# Reading a minibinder interface on a Leptospira DUF1273 protein

The target, a DUF1273 family protein from Leptospira, or possibly one domain of it: MKELIIGITSSRDGFTEKQKEAFLSLLSQYEVVEVHHGDCVGVDEGIHQTLLDGKKETPKIIRIHIHPPTDLKQRAFCQKKYETKDVLVHSYAKEEYLKRNQAIVMATNELWAFPSGPEKQRSGTWATIRFARKTGKPVKLFWPDGRVE

The starting minibinder, 92 residues long: MDLSRLAELFEQLPNLSGEERKELLKKILDELRRVVAEFEGENPGLAEVADIFLSQFQSAADGDDDDLETRFYQESFARNMMNFFRRHDKAQ

The predicted pose of the binder on its target:
Amino acid sequence: MKELIIGITSSRDGFTEKQKEAFLSLLSQYEVVEVHHGDCVGVDEGIHQTLLDGKKETPKIIRIHIHPPTDLKQRAFCQKKYETKDVLVHSYAKEEYLKRNQAIVMATNELWAFPSGPEKQRSGTWATIRFARKTGKPVKLFWPDGRVE
Amino acid sequence: MDLSRLAELFEQLPNLSGEERKELLKKILDELRRVVAEFEGENPGLAEVADIFLSQFQSAADGDDDDLETRFYQESFARNMMNFFRRHDKAQ
């Protein structure tokens, strides 16, 4: 059965209900998922909570890998904040923002990105997307209105 | 380019710990530097990506080998670097 190993990159603008629905719909196609996120407030935290709330058609096995940033202002501290039952959670050492995002891409097979708007040069999310594409990895974009491309 | 030596070394990585793993990582880094240099010569447009991979792997290899996080990074990075090199190695 299929296994999915993905990295998450996102803005801090929050996880819309339409993005959540699209994420869950695509995730339901896999028996085993491994999700890497950056432990930031916003979409990272939303993804984490969504994976822990796996009541129904969630994958049979969920593994969460946390790549925390050194900058505490944006850190959600998901592993401390939320109890884990039936979901394996693993946290990595803190890393500087750029290096941490590159590590997420390097550790996974595809990137699922949650941009808040169109591509721009001074966006950490878009820098991560550009890096992933340059490595040849598949990238899925989850727009705030729920469109996936 | 010839990726067989690097692939052989990477395949050994999960099987070793302690000093044997440290010695293997040194061999991997030497071979990786050779592979990256050759890759960049053949693929100058991807030199920045290859440099990032080398730098990230060096950082992971310098970590505490007894630490599970460090071991996971080393092994995940190895797999993804091999996939990257193979994707751009067109029997040249």

The site spans the target's helical face (Lys99, Gln102, Ala103, Met106, Ala107, Phe131, Lys134 and Thr135), neighbouring strands carrying Glu3, Glu34, Arg63, His65, His67 and His90, and a loop bearing Tyr92. The binder meets it mainly with helices 3 and 4.

All structures and binding effects here come from computation, not experiment. Each mutant is built from and compared with the parent, the best design so far. Swaps always name binder residues.

## Across the target's helical face

What does Leu46Trp do in a binder loop? It is predicted to destabilize the complex severely. Leu46 only grazes the target's Lys134, and the mutant has no reliable docked position. Tryptophan may be too bulky here, though so faint a contact explains little.

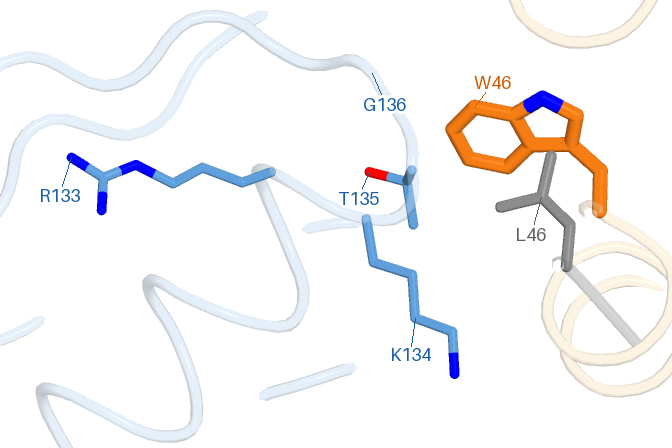
Leu46Trp near target Lys134 and Thr135, with the old side chain gray, the new one orange and target residues blue. Each close-up shows one of several predicted models, with close polar atoms joined by dashes; only those that persist from model to model count as bonds in the text.

How do Phe72Ile, Phe77Glu and Met81Leu fare in helix 4? Predicted affinity is far lower, and the binding mode becomes uncertain. In the parent, Phe72 lies against target His90 and Tyr92, Phe77 covers Ala103, Met106 and Ala107, and Met81 brushes Met106. A carboxylate on that nonpolar patch is a plausible culprit, but no swap is tested alone.

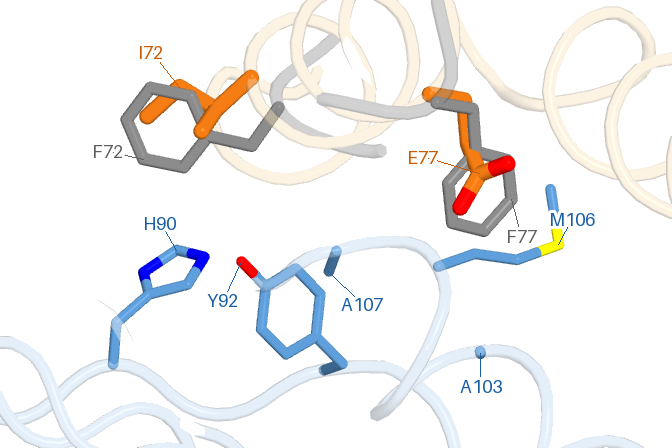
Phe77Glu and Phe72Ile laid onto the parent's pose, with target His90, Tyr92 and Met106.

What follows from Leu46Ala with Ser59Leu? The pair is predicted to be deleterious, and the mutant cannot be placed with confidence. Alanine shortens the side chain near target Lys134, while leucine removes the helix 3 hydroxyl that hydrogen-bonds to Lys99. Either could contribute.

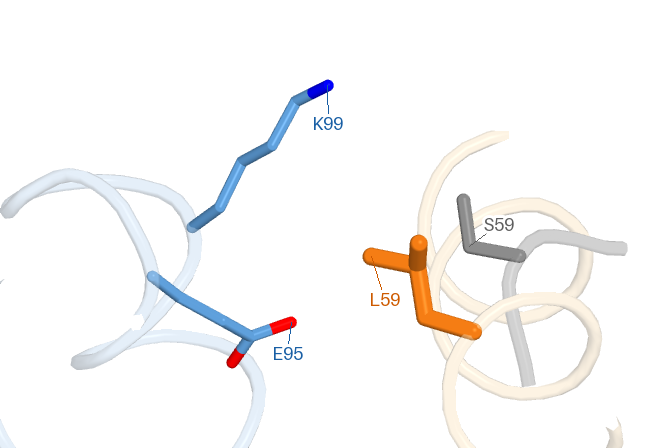
Ser59Leu beside target Glu95 and Lys99.

What happens with Glu48Thr, Ser76Tyr and Phe84Ala? The modelled interface deteriorates sharply, leaving no dependable pose. The parent's Glu48 hardly reaches target Lys134, Ser76 sits against Ala107, and Phe84 rests on Thr135. Adding a ring at a close contact while removing one elsewhere may spoil the fit.

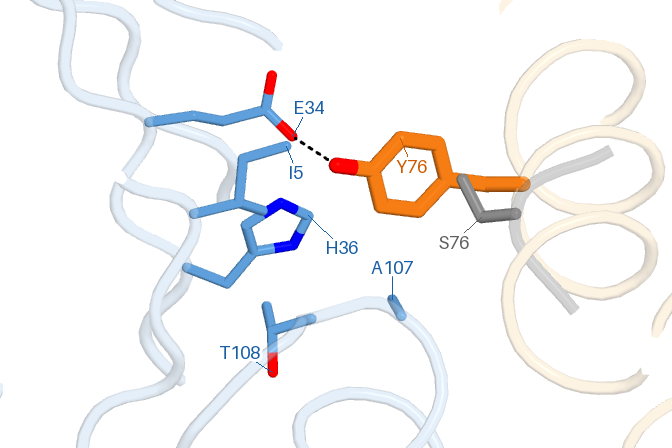
Ser76Tyr with target Ile5, Glu34, His36 and Ala107.

How does Ile52Met affect helix 3's side of the interface? It is predicted to be strongly deleterious. Ile52 nestles against target Gln102 and Phe131, whereas the mutant finds no convincing placement. Both side chains are hydrophobic, so isoleucine's compact, branched shape probably matters.

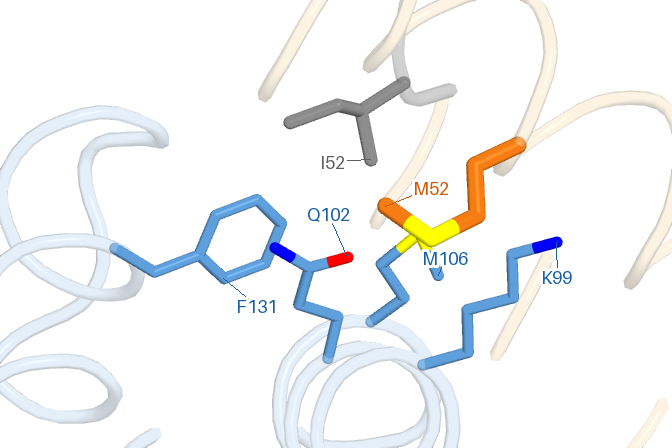
Ile52Met among target Gln102, Met106 and Phe131.

What comes of Asp67Asn, Tyr73Ala and Phe77Met? Predicted affinity falls steeply, and the docking is unresolved. Loop residue Asp67 has no steady partner, and Phe77 covers the patch around target Met106. Tyr73 hydrogen-bonds to target His67 and touches Tyr92 and Ala103, so losing its ring looks the most disruptive change.

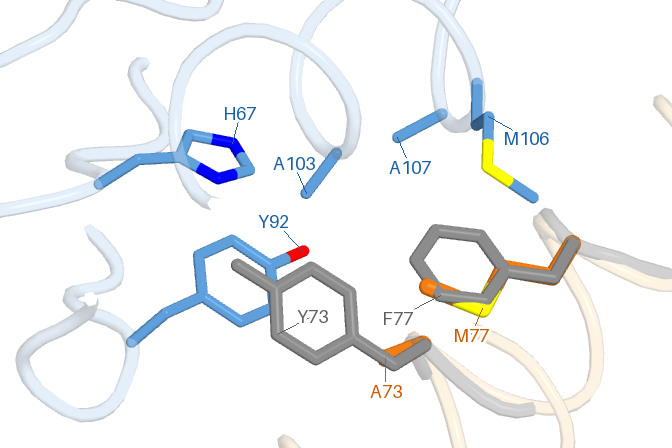
Tyr73Ala and Phe77Met laid onto the parent's pose, with target His67, Tyr92 and Met106.

## The strands and the Tyr92 loop

What does Glu69Met do near the start of helix 4? It is predicted to stabilize the complex greatly, and the mutant becomes the parent. Glu69 lies against target His90, Ser91 and Tyr92. Met69 instead stretches across Arg63, His65, Leu88, Val89 and His90, with its backbone hydrogen-bonding to Tyr92. An uncharged side chain is probably easier to bury against these strands than a carboxylate.

Neighbours adjust too: binder Asp67 gains a hydrogen bond to target His90, while binder Tyr73 loses its bond to His67.

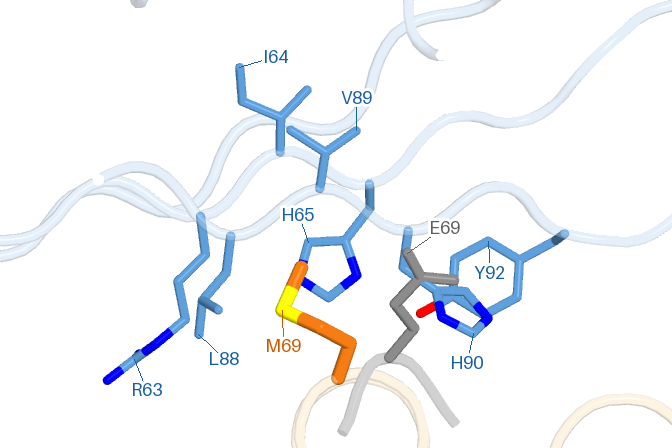
Glu69Met, with the old binder laid onto the new pose, beside target Arg63, His65, Leu88 and His90.

How do Gly63Glu and Phe72Arg change things? The modelled interface improves, and both swaps carry forward. Where loop residue Gly63 has no steady contact, glutamate leans on target Tyr92 and hydrogen-bonds to the Ala93 backbone. Phe72, by now resting on target Arg63, gives way to an arginine that forms salt bridges with Glu3 and Glu34. Those acids may offset the like charge of Arg63 nearby. Both swaps add contacts, so neither can claim the gain alone.

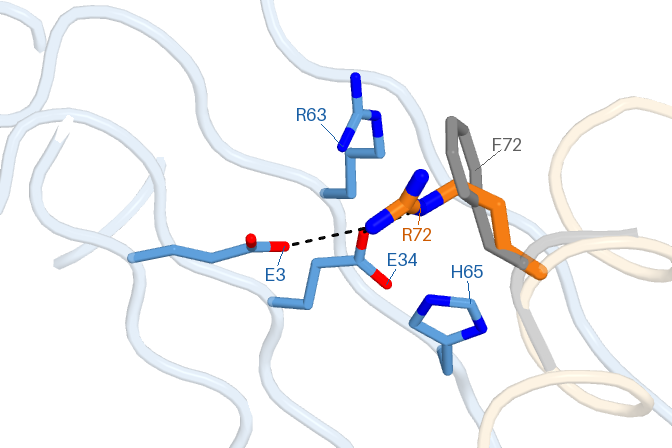
Phe72Arg with target Glu3, Glu34, Arg63 and His65.

What is the effect of Tyr73Ala by itself? Predicted affinity is much lower. The parent's ring spans target His36, His67, Tyr92 and Ala107, while alanine reaches only Tyr92. New hydrogen bonds from binder Arg79 and Asn80 do not compensate. The ring seems to fill the space between the target's strands and helix, which could also explain the earlier triple mutant containing this swap.

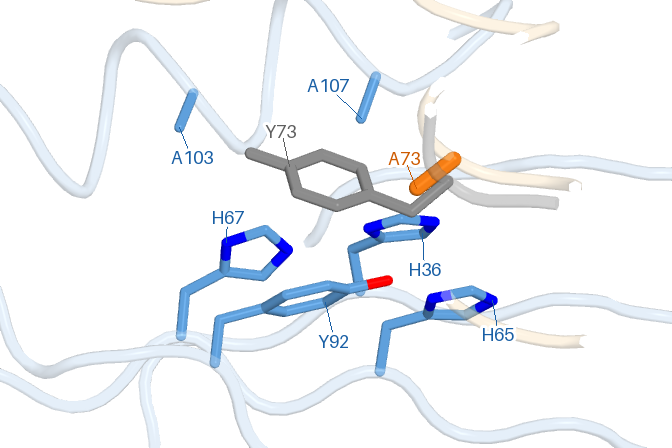
Tyr73Ala among target His36, His67, Tyr92 and Ala107.

## Around Met106 and Lys99

How does the complex respond to Phe53Trp, Arg72His and Phe77Tyr? The combination is predicted to destabilize it. Trp53 still touches target Met106, and Tyr77 still touches Met106 and Ala107, so the larger rings gain no partners. His72 keeps contact with target Arg63 but loses both salt bridges. That loss is a likely cost, although crowding by the rings may contribute.

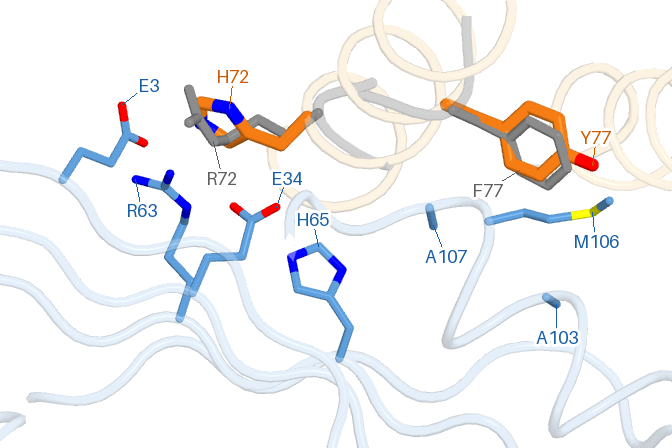
Arg72His and Phe77Tyr with target Glu3, Glu34, Arg63 and Met106.

What does Asp62Lys do at the end of helix 3? It is predicted to be neutral, and the parent stays. Neither side chain contacts the target steadily, which probably explains why reversing the charge matters so little.

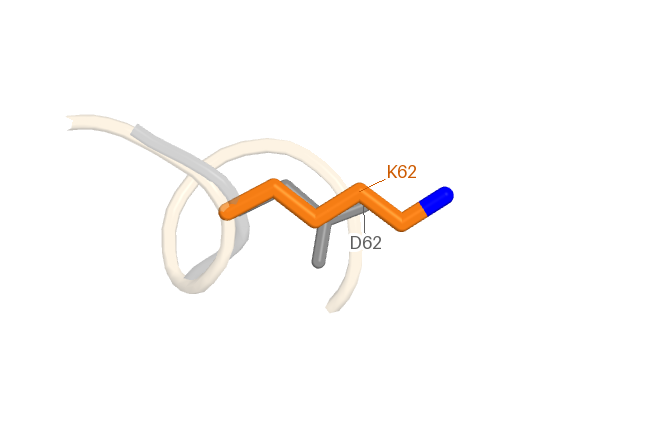
Asp62Lys, with no target residue close enough to draw.

What if Asp62Lys comes with Gln56Ile and Phe77Met? The trio is predicted to be beneficial and gives the new parent. Ile56 gives up glutamine's hydrogen bond to the target's Lys99 backbone, but extends its packing from Lys99 and Met106 to Gln102 and Ala103. Met77 adds Ala103 to its contacts with Met106 and Ala107, and binder Ser55 and Ser59 gain hydrogen bonds to Lys99.

Lys62 still has no steady partner and is neutral alone. Closer nonpolar packing at 56, 77 or both is therefore the likelier explanation.

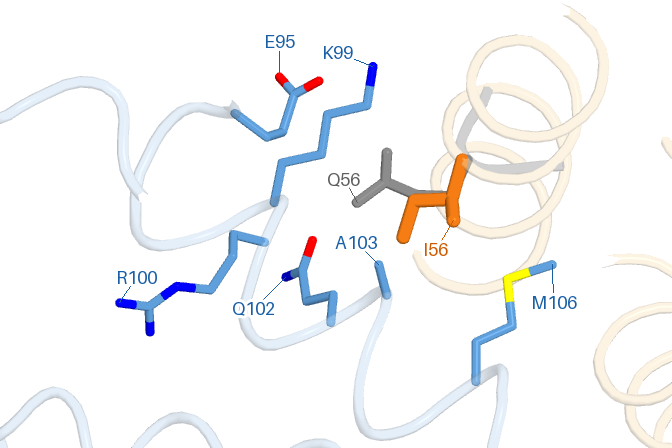
Gln56Ile against target Lys99, Gln102, Ala103 and Met106.

## Along helix 4

Where do Met69Thr, Arg72Lys and Phe84Leu lead? The modelled interface deteriorates badly. Thr69 keeps target His65, His90 and the backbone bond to Tyr92, but loses Arg63, Ile64 and Leu88. Lys72 stays close to the positive Arg63 without bridging to Glu3 or Glu34, so charge alone does not appear to replace arginine. Leu84 still touches Thr135. The blame cannot be divided among the three.

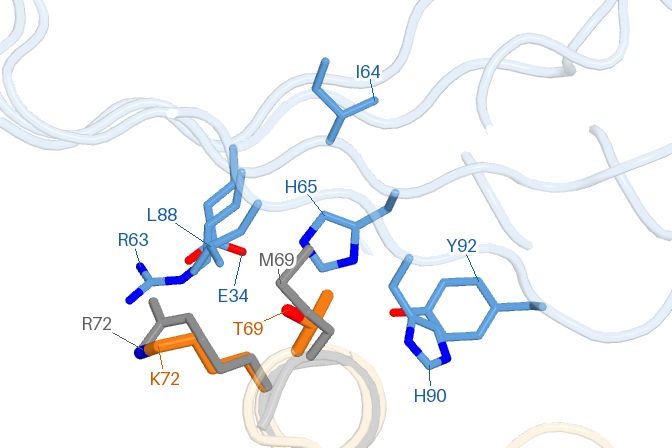
Met69Thr and Arg72Lys with target Glu34, Arg63, His65 and His90.

How does Met69Asn compare with the parent? Predicted affinity is essentially unchanged, and methionine is retained. Asn69 covers less of the strands, but keeps target His65, His90 and the backbone bond to Tyr92, and adds a hydrogen bond to the Ile64 backbone. That bond may repay the lost packing, so this position need not be hydrophobic.

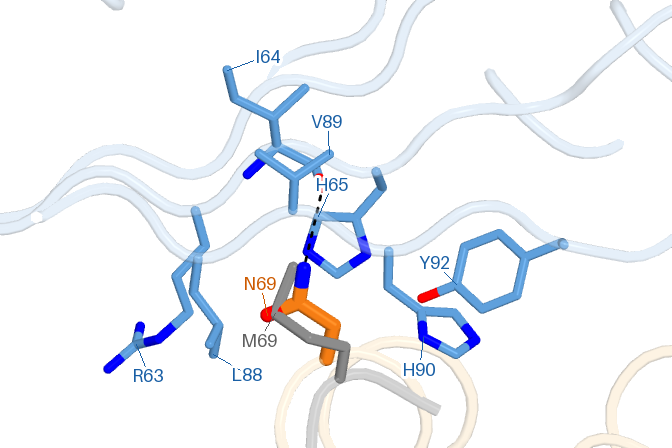
Met69Asn beside target Ile64, His65, His90 and Tyr92.

What does Arg87Lys do at the far end of the helix? The swap is predicted to be neutral and is not kept. Arg87 hydrogen-bonds to the target's Thr135 backbone, whereas lysine merely skims Gly136. This peripheral bond seems to be worth little.

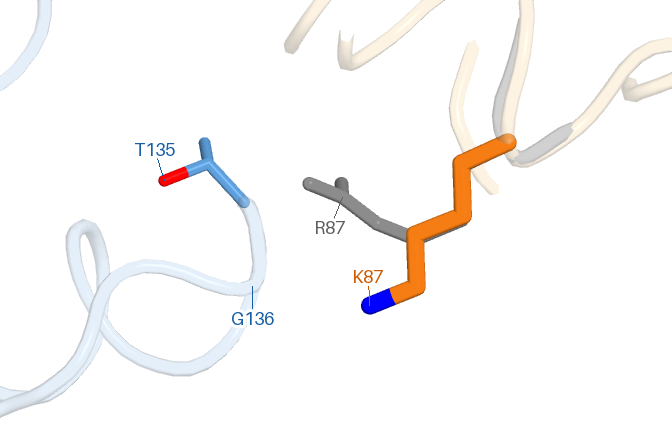
Arg87Lys near target Thr135 and Gly136.

How do Thr70Tyr and Ser76Tyr fare together? They are predicted to destabilize the complex. Tyr70 trades threonine's hydrogen bond to target His90 for contact with Tyr92. Tyr76 loses serine's bond to the Ala107 backbone, but touches Ile5 and hydrogen-bonds to Glu3 and Glu34. Meanwhile, binder Glu63 lets go of Tyr92 and Ala93. The new rings may displace more useful interactions than they supply.

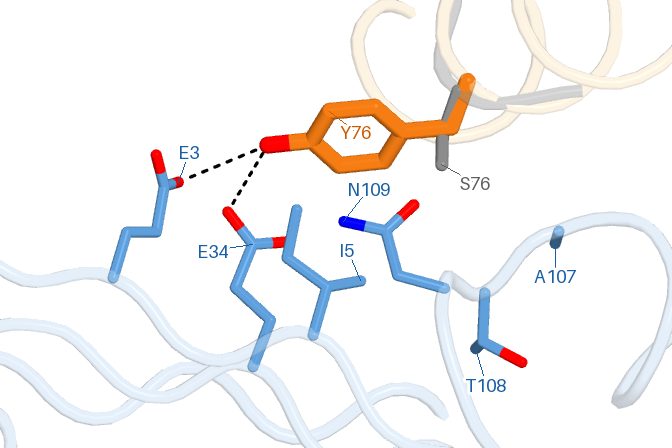
Ser76Tyr with target Glu3, Ile5, Glu34 and Ala107.

What results from Leu68Glu, Met69Asp and Arg72Thr? Predicted affinity drops a long way. Glu68 loses leucine's faint touch on target Leu88, Asp69 holds only His90, though with a hydrogen bond, and Thr72 has no steady partner. Binder Glu63 also leaves the target's Tyr92 loop. Lost salt bridges and added negative charge against the strands probably both count.

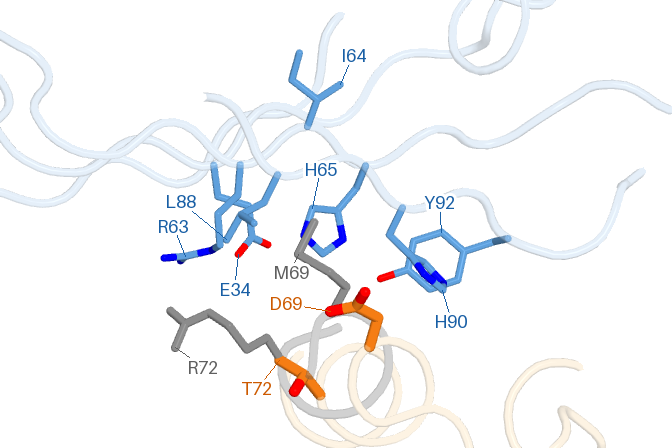
Met69Asp and Arg72Thr with target Glu34, Arg63 and His90.

## The complex as a whole

The best design carries Gln56Ile, Asp62Lys, Gly63Glu, Glu69Met, Phe72Arg and Phe77Met. Its interface is modelled with confidence, and its predicted affinity is far higher than the starting design's.

Its sequence is: MDLSRLAELFEQLPNLSGEERKELLKKILDELRRVVAEFEGENPGLAEVADIFLSIFQSAAKEDDDDLMTRRYQESMARNMMNFFRRHDKAQ

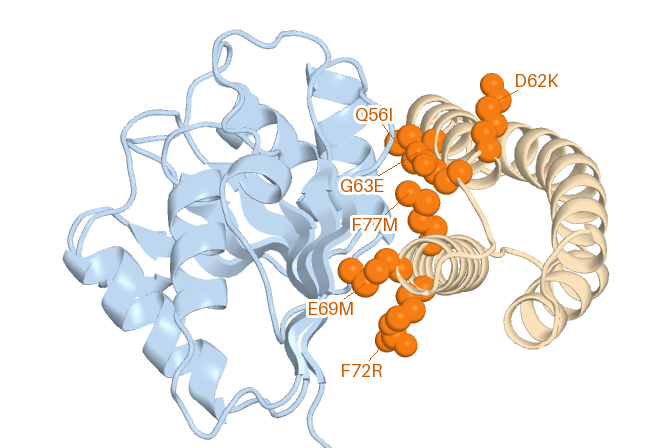
The final complex, with the target pale blue, the binder pale orange and side chains that differ from the start as orange spheres.

## What this target wants from a binder

On the target's helical face, the predictions favor nonpolar side chains of the right shape. Binder Ile52 suits Gln102 and Phe131, where methionine does poorly, and Tyr73 supplies a ring between the helix and strands. Single swaps support both. Ile56 and Met77 around Ala103 and Met106 are favored as part of a group.

Along the strands, the predictions favor an uncharged residue at binder position 69, either methionine for packing or asparagine for a hydrogen bond to the target backbone. Arginine at 72 reaches the target's Glu3 and Glu34, and glutamate at 63 engages its Tyr92 loop, though neither is tested alone. Binder positions 62 and 87 tolerate lysine.

The predictions argue against tryptophan at 46, alanine at 73 and acidic residues at 69. With less certainty, since the evidence comes from combined swaps, they also disfavor glutamate at 77, tyrosine at 70 or 76, and replacements for Arg72 that give up its salt bridges.